# Side-chain substitutions in a minibinder against a DUF551 protein

A tryptophan on a helix of the target offered its broad indole ring at a site lined with other aromatic residues and edged by polar ones. The target was a DUF551 domain-containing protein from Enterobacterales, possibly a single domain of it, and the binder was a 63-residue design with two helices. All structures were modelled, and the effects on binding were computed estimates that had not been tested experimentally.

Target sequence: MDKLRADFEDAWVADNSSTPEEAYIRREALKKIWHINENGEGSYFDSFVMWAWKWWQASRASIVVELPEPHAHLIWIQAGHAPDDYWDDMEISRSEEDKCCDGSDRYEAYAKWQVEELFRSIGLSIKGE

Starting binder: NRLKELLEQLPKLIIMLARLMAKMEDDDDDDGDDLDDFIRTNAESAYNFLSKQYARLAAAKKR

In silico complex, binder last:
């Protein structure tokens, strides 16, 4: 069972069940009406469940996030004195031309609040807020 | 954006379900058909599920 279907069935059962016994019955009912047509497309043999399923698919397919500008850029630097006292450290990059000590490109860094705002902008709640 | 469009579409779907459930009650001859009970139950469940999803999305957007 793919993740999209599993998440839908979990949400459907959670919203419509008051007891574990009800949840089991409803989950089994969804399994019985699931089918895959000759094109490989899955759906449910009930119009109302099918409508909810189609909305679920459309809502998840339409989620588009726009990343904010990075809060900072980071690079790995050689912090010790080779060969006797060598280790890597992280520093804030001050130039687009900066490279990590191994020659790789700078890392884009985001603050926690930027990530939280991004999730809220698409209508998702953050567990534990 | 696409999430805003889905939030606008969801109330229309909920209203359509409510109208269908009301129409089924008006056409019901009260003969106790198990098929009619099954269809009515799934319509109520879909209405409940979508209404809760709408409330969650609306609340998350305002935060």

The binder's first helix lay along target Phe48, Trp51 and Trp55, while its second also reached target Trp12, Asp15 and Asn16. Each mutant was compared with the template, meaning the best design up to that point. All substitutions were in the binder.

## Mutant 1

Arg2→Pro changed a loop residue resting on target Ser62, Leu13→Ala a first-helix residue grazing target Trp51 and Trp55, and Arg63→Leu a terminus with no steady partner. The set was predicted to be harmless, and the starting design remained the template. Pro2 kept its contact and Ala13 packed against target Trp51, suggesting that the leucine had contributed little.

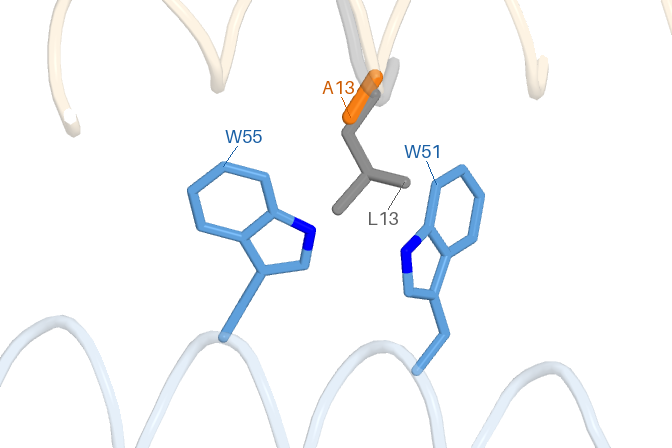
Leu13→Ala beside target Trp51 and Trp55, with the old side chain gray, the new one orange and target residues blue. Dashes in these pictures mark polar contacts in a single prediction; the description keeps to bonds found in a majority of the models.

## Mutant 2

Leu6→Trp and Gln53→Trp put an indole on each helix. Leu6 had touched target Ser59, while Gln53 hydrogen-bonded to target Asp15 and lay against Trp55. The mutant ranked worse and could not be placed reliably on the target. Either ring may have been too bulky.

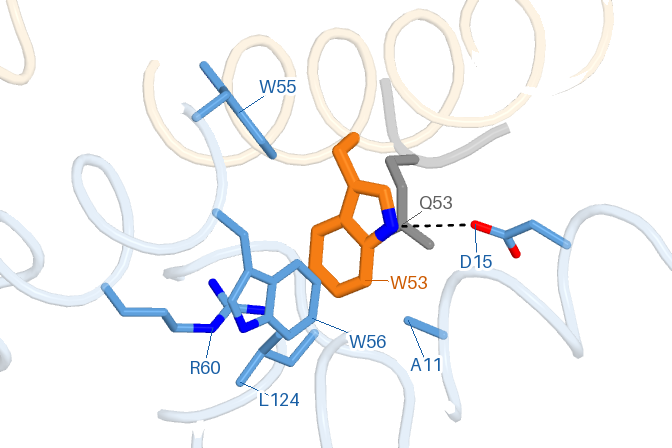
Gln53→Trp among target Asp15, Trp55 and Trp56.

## Mutant 3

Arg2→Lys and Leu10→Met altered residues touching target Ser62 and Trp55, respectively, and Asn48→Glu replaced an amide hydrogen-bonded to target Asn16 and the Asp15 backbone. Together they were predicted to be harmful, and no dependable pose emerged. Glutamate cannot donate hydrogen bonds as asparagine does, and target Asp15 may have repelled it.

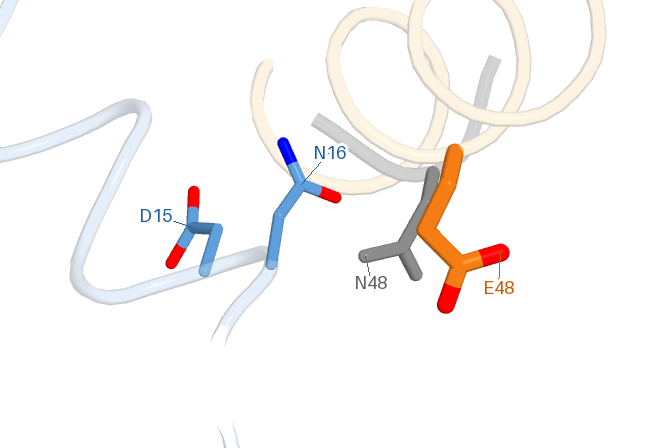
Asn48→Glu overlaid on the template's pose, near target Asp15 and Asn16.

## Mutant 4

This mutant combined Leu20→Thr, Ala46→Glu and Gln53→His. Leu20 had covered target Phe48 and Trp51, Ala46 sat against target Trp12 and Phe48, and Gln53 spanned target Asp15 and Trp55. The modelled interface deteriorated, leaving the new contacts uncertain. Burying a carboxylate between aromatic rings was one plausible cost, and lost leucine packing another.

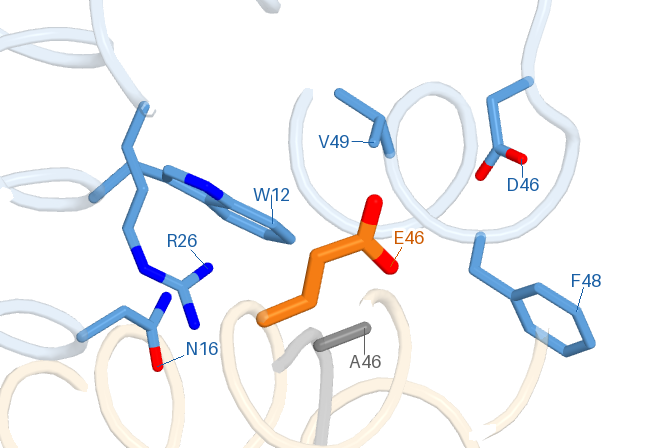
Ala46→Glu near target Trp12, Asp46 and Phe48.

## Mutant 5

Leu10→Trp, Ile39→Val and Ala46→Tyr resized three nonpolar residues. The first had met target Trp55, the second target Phe48, and the third target Trp12 and Phe48. The combination ranked worse, with no well-defined placement. Tyrosine may have overfilled the space occupied by alanine, although its effect was not isolated.

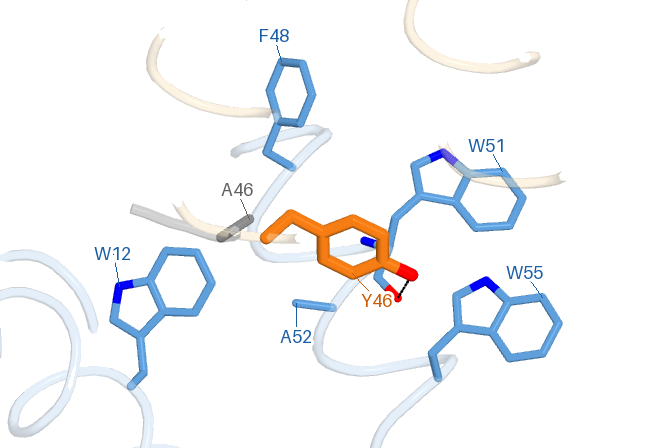
Ala46→Tyr among target Trp12, Phe48 and Trp51.

## Mutant 6

Phe49→Tyr, Gln53→Asp and Leu57→Val ran along the second helix. Phe49 had filled a pocket formed by target Phe8, Ala11, Trp12, Asp15, Ala52 and Trp56. The other two touched target Trp55, with Gln53 also bonding to target Asp15. The substitutions were predicted to be harmful, and the pose became uncertain. A buried hydroxyl or a new acid beside target Asp15 could have been responsible.

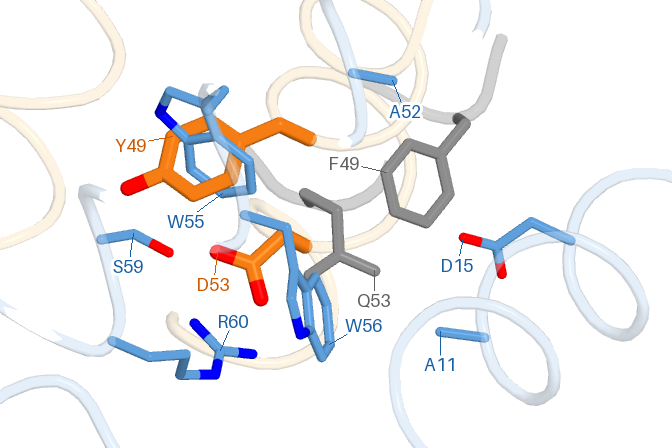
Phe49→Tyr and Gln53→Asp overlaid on the template's pose, with target Asp15, Trp55 and Trp56.

## Mutant 7

Leu3→Ala and Met16→Lys changed the binder's contacts with target Ile122 and Trp51, while Asn42→Tyr replaced a residue that hydrogen-bonded to target Asp46 and touched Phe48. This mutant ranked worse and gave no reliable complex. It may have suffered from reduced nonpolar packing or the loss of a compact polar partner for the aspartate.

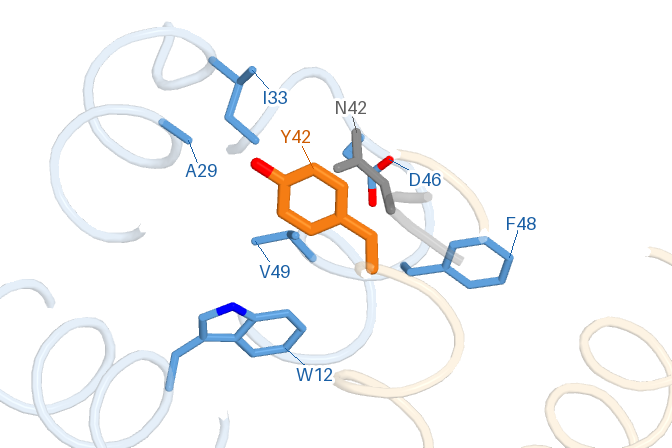
Asn42→Tyr near target Asp46, Phe48 and Val49.

## Mutant 8

Leu3→Ile, Lys52→Glu and Ala60→Leu came together. Leu3 had rested on target Ile122, Lys52 lay along target Asp15 and bonded to its backbone, and Ala60 brushed target Gly123 and Leu124. The modelled interface deteriorated. Its geometry was unresolved, but charge reversal beside the aspartate was a likely contributor.

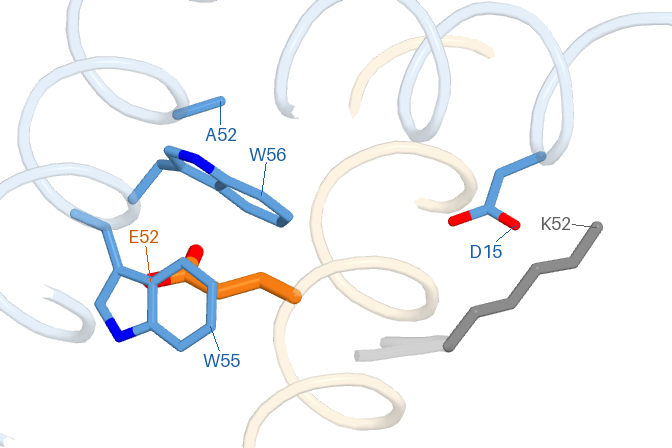
Lys52→Glu overlaid on the template's pose, with target Asp15, Trp55 and Trp56.

## Mutant 9

Gln9→Glu changed a first-helix residue with no steady contact, and Gln53→Leu replaced the amide that bonded to target Asp15 and touched Trp55. The pair ranked better and was carried forward in a new template.

Leu53 packed against target Trp55, Trp56 and Ser59. Binder Glu9 and Leu6 also met target Trp55, while binder Leu57 shifted from that ring to target Ser59. A medium-sized nonpolar residue at position 53 may have been worth more than the lost hydrogen bond, though neither substitution was tested alone.

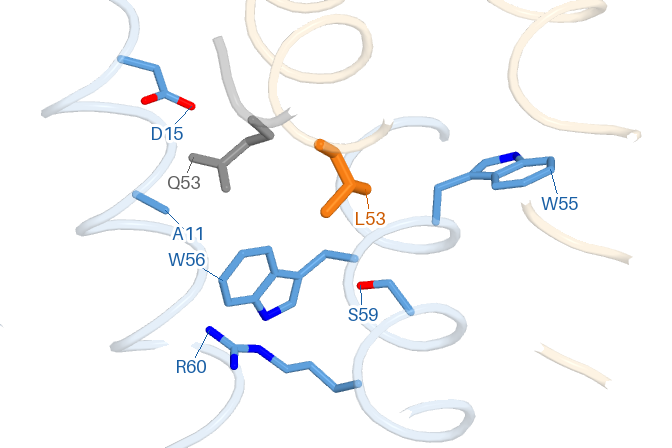
Gln53→Leu among target Asp15, Trp55, Trp56 and Ser59.

## Mutant 10

The single substitution Leu13→Phe replaced a residue that now lay against target Trp51 and Trp55. The modelled interface improved greatly, and this mutant became the template.

Phe13 engaged the same tryptophans, while binder Glu9 loosened from target Trp55 and binder Met16 and Leu17 stopped packing against target Trp51. A broad aromatic ring probably fitted the two indoles better than an aliphatic chain, consistent with leucine having shown no clear advantage over alanine in mutant 1.

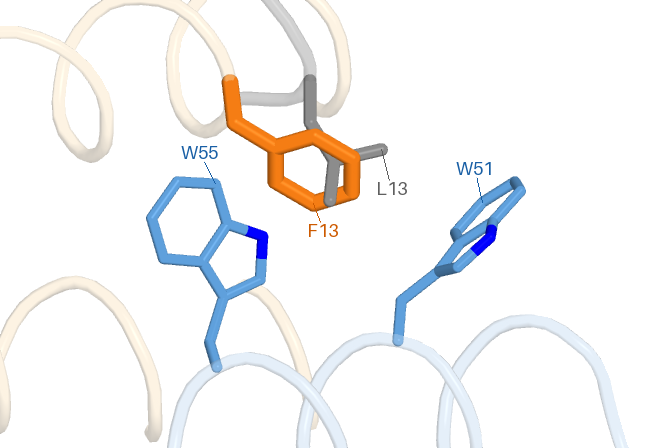
Leu13→Phe beside target Trp51 and Trp55.

## Mutant 11

Glu9→Asp, Leu20→Ala and Leu57→Gly shortened three side chains. Glu9 had grazed target Trp55, Leu20 covered target Phe48 and Trp51, and Leu57 met target Ser59. The result ranked far worse and lacked a trustworthy pose. Removing both leucines presumably cost nonpolar packing, and glycine may have weakened the second helix.

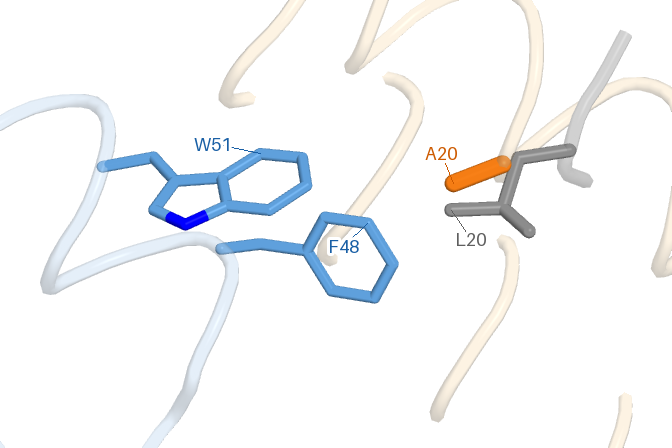
Leu20→Ala beside target Phe48 and Trp51.

## Mutant 12

Ser45→Met replaced a second-helix residue that touched target Trp12 and Asn16 and hydrogen-bonded to Arg26. It was predicted to be harmless but was not retained. Methionine kept the packing and a backbone hydrogen bond to target Asn16, and lay against target Arg26 instead of bonding to it, apparently an even trade.

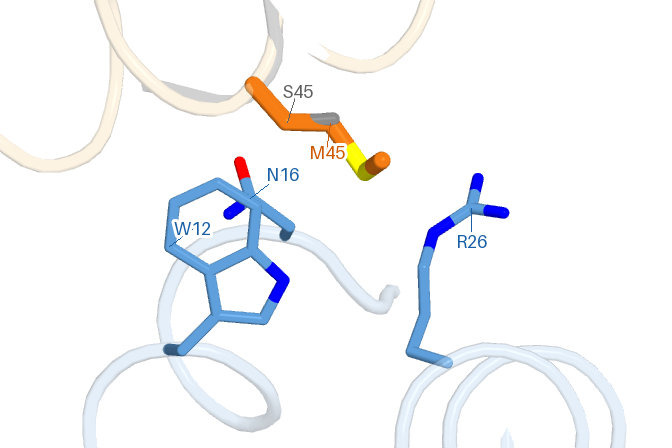
Ser45→Met with target Trp12, Asn16 and Arg26.

## Mutant 13

Leu10→Ile altered a contact with target Trp55, Leu20→Ala trimmed the cover over target Phe48 and Trp51, and Phe49→Ser removed the ring from the pocket by target Trp12 and Trp56. The modelled interface deteriorated sharply, with no clear pose remaining. Serine probably left the pocket largely empty, though the other substitutions could have added to the loss.

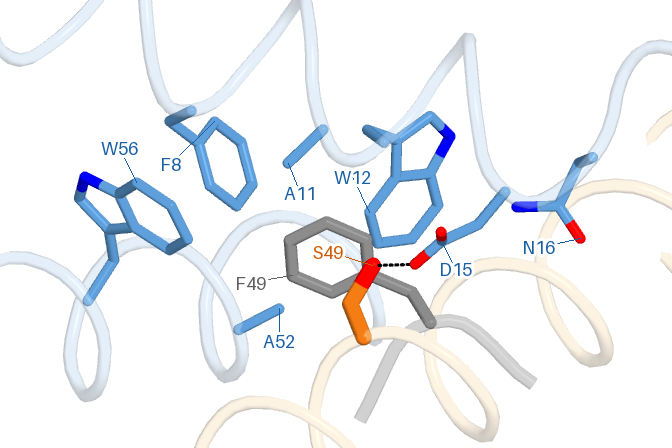
Phe49→Ser among target Phe8, Trp12 and Trp56.

## Mutant 14

Lys62→Met changed a residue in the binder's tail that only skimmed target Ser125. The ranking was essentially unchanged, and the template was kept. Methionine made the same faint contact, suggesting that charge mattered little there.

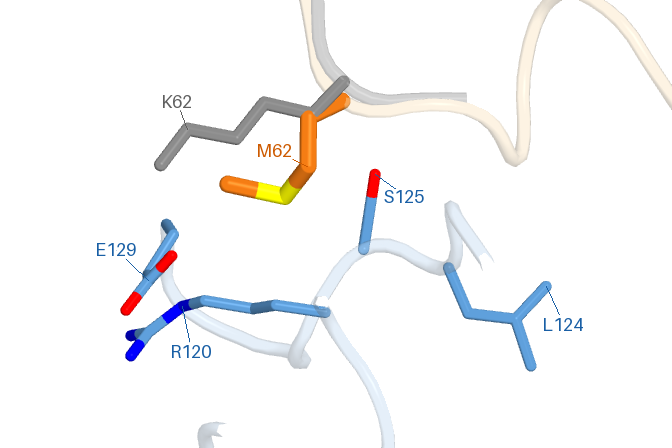
Lys62→Met near target Leu124 and Ser125.

## Mutant 15

Glu9→Phe, Phe49→Ile and Ala60→Leu affected a light contact with target Trp55, the pocket by target Trp12, and backbone hydrogen bonding to target Ser125, respectively. The set was predicted to be very harmful, and the binder's placement was unreliable. Branched isoleucine may have been a poor substitute for a flat ring, despite being nonpolar.

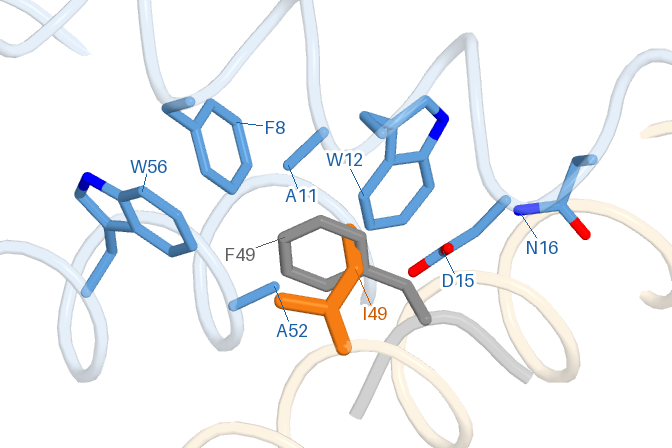
Phe49→Ile among target Phe8, Trp12 and Trp56.

## Mutant 16

Ala46→Tyr and Ala60→Val enlarged two alanines, the first tucked against target Trp12 and Phe48, the second bonded through its backbone to target Ser125. The mutant ranked far worse, and its contacts could not be assigned. As in mutants 4 and 5, crowding at position 46 was a plausible cause.

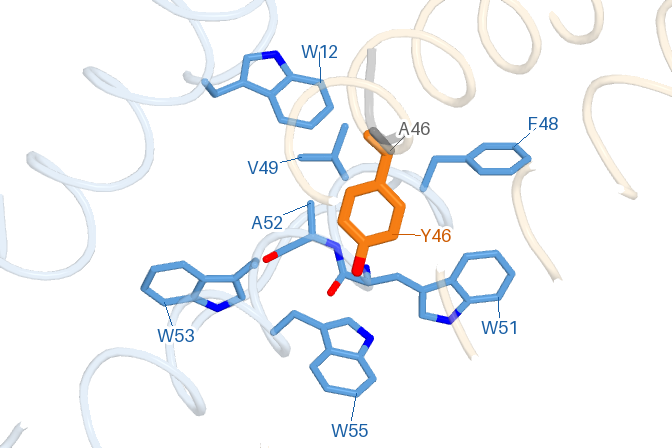
Ala46→Tyr overlaid on the template's pose, among target Trp12, Phe48 and Ala52.

## Mutant 17

Lys61→Ala shortened a residue at the end of the second helix that brushed target Gly123 and Ser125. The mutant ranked about level with the template and was not adopted. Ala61 had no steady contact, so the lysine appeared dispensable.

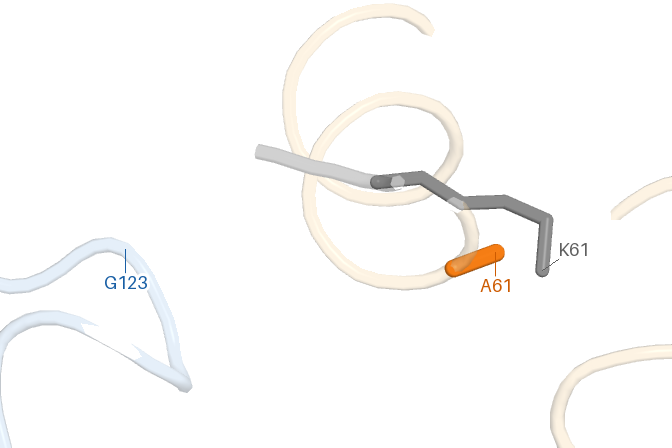
Lys61→Ala near target Gly123.

## Mutant 18

This mutant carried Leu3→Asn, Leu10→Val and Asn42→Asp. Leu3 had lightly touched target Ser62 and Ile122 through Leu124, Leu10 rested on target Trp55, and Asn42 bonded to target Asp46 while touching Phe48 and Val49. The modelled interface deteriorated severely and lost its defined pose. Repulsion between binder Asp42 and target Asp46 was a likely factor, as was valine's shorter reach.

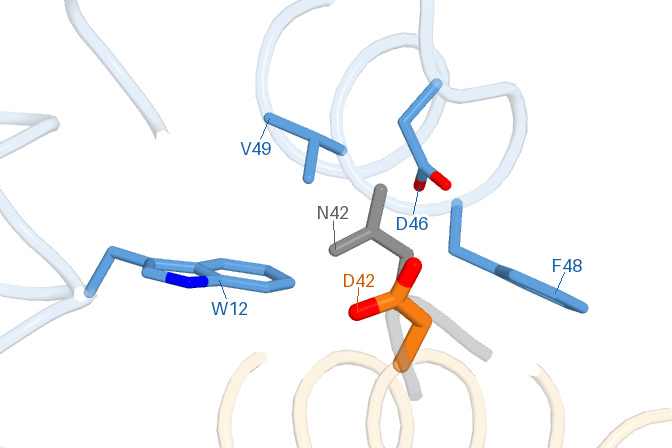
Asn42→Asp near target Asp46, Phe48 and Val49.

## Mutant 19

Phe38→Val, Ala60→Arg and Lys61→Asp changed both ends of the second helix. Phe38 had grazed target Asp46, the Ala60 backbone bonded to target Ser125, and Lys61 brushed target Gly123 and Ser125. The combination was predicted to be helpful and became the template.

Val38 and Asp61 had no steady partners, and Arg60 only skimmed target Ser59, Ser62 and Ile63. Binder Asn42 also stopped packing against target Phe48. These contacts did not explain the gain.

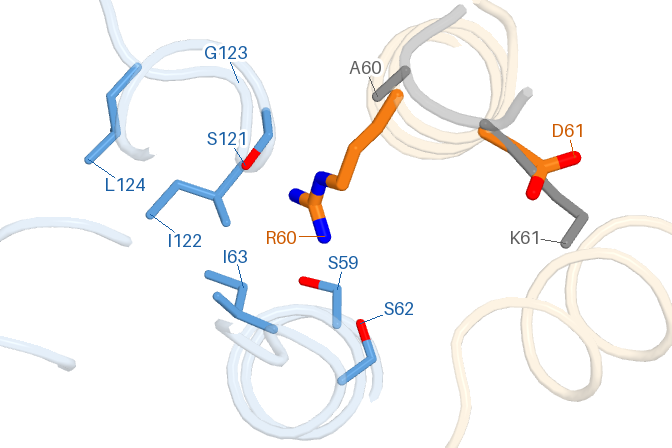
Ala60→Arg and Lys61→Asp near target Ser59, Ser62, Ile63 and Gly123.

## The resulting design

The best design overall was mutant 19, which carried Gln9→Glu, Leu13→Phe, Phe38→Val, Gln53→Leu, Ala60→Arg and Lys61→Asp. It ranked far better than the starting binder, and its interface was predicted with confidence.

Final binder: NRLKELLEELPKFIIMLARLMAKMEDDDDDDGDDLDDVIRTNAESAYNFLSKLYARLAARDKR

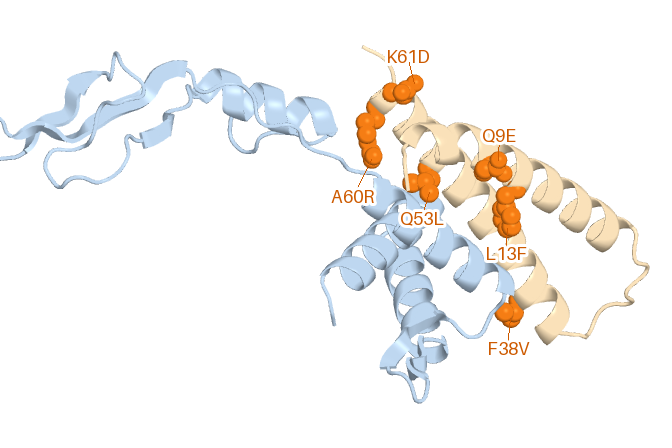
The final complex, with the target pale blue, the binder pale orange and side chains that differ from the start as orange spheres.

## What the predictions favored

The predictions favored closely fitted nonpolar cover for the target's aromatic residues. The clearest evidence was for binder Phe13 against target Trp51 and Trp55, the only gain traced to a single substitution. Binder Phe49 filled the pocket by target Phe8, Trp12 and Trp56. Leucines at binder positions 6, 10, 50 and 53 surrounded target Trp55, and binder Leu17, Leu20, Met24 and Ile39 covered target Phe48. A small residue, alanine, appeared to suit position 46.

At the polar edge, the favored binder offered neutral amides, Asn42 to target Asp46 and Asn48 to target Asn16, and placed its basic Lys52 and Arg56 by target Asp15. Binder position 45 accepted serine or methionine, and positions 2 and 61 through 63 tolerated change.

The predictions argued against acids at binder positions 42, 48, 52 and 53, larger residues at 46, shorter ones at 20, and replacement of Phe49. Each of these was tried only alongside other substitutions, so the individual penalties remained inferences.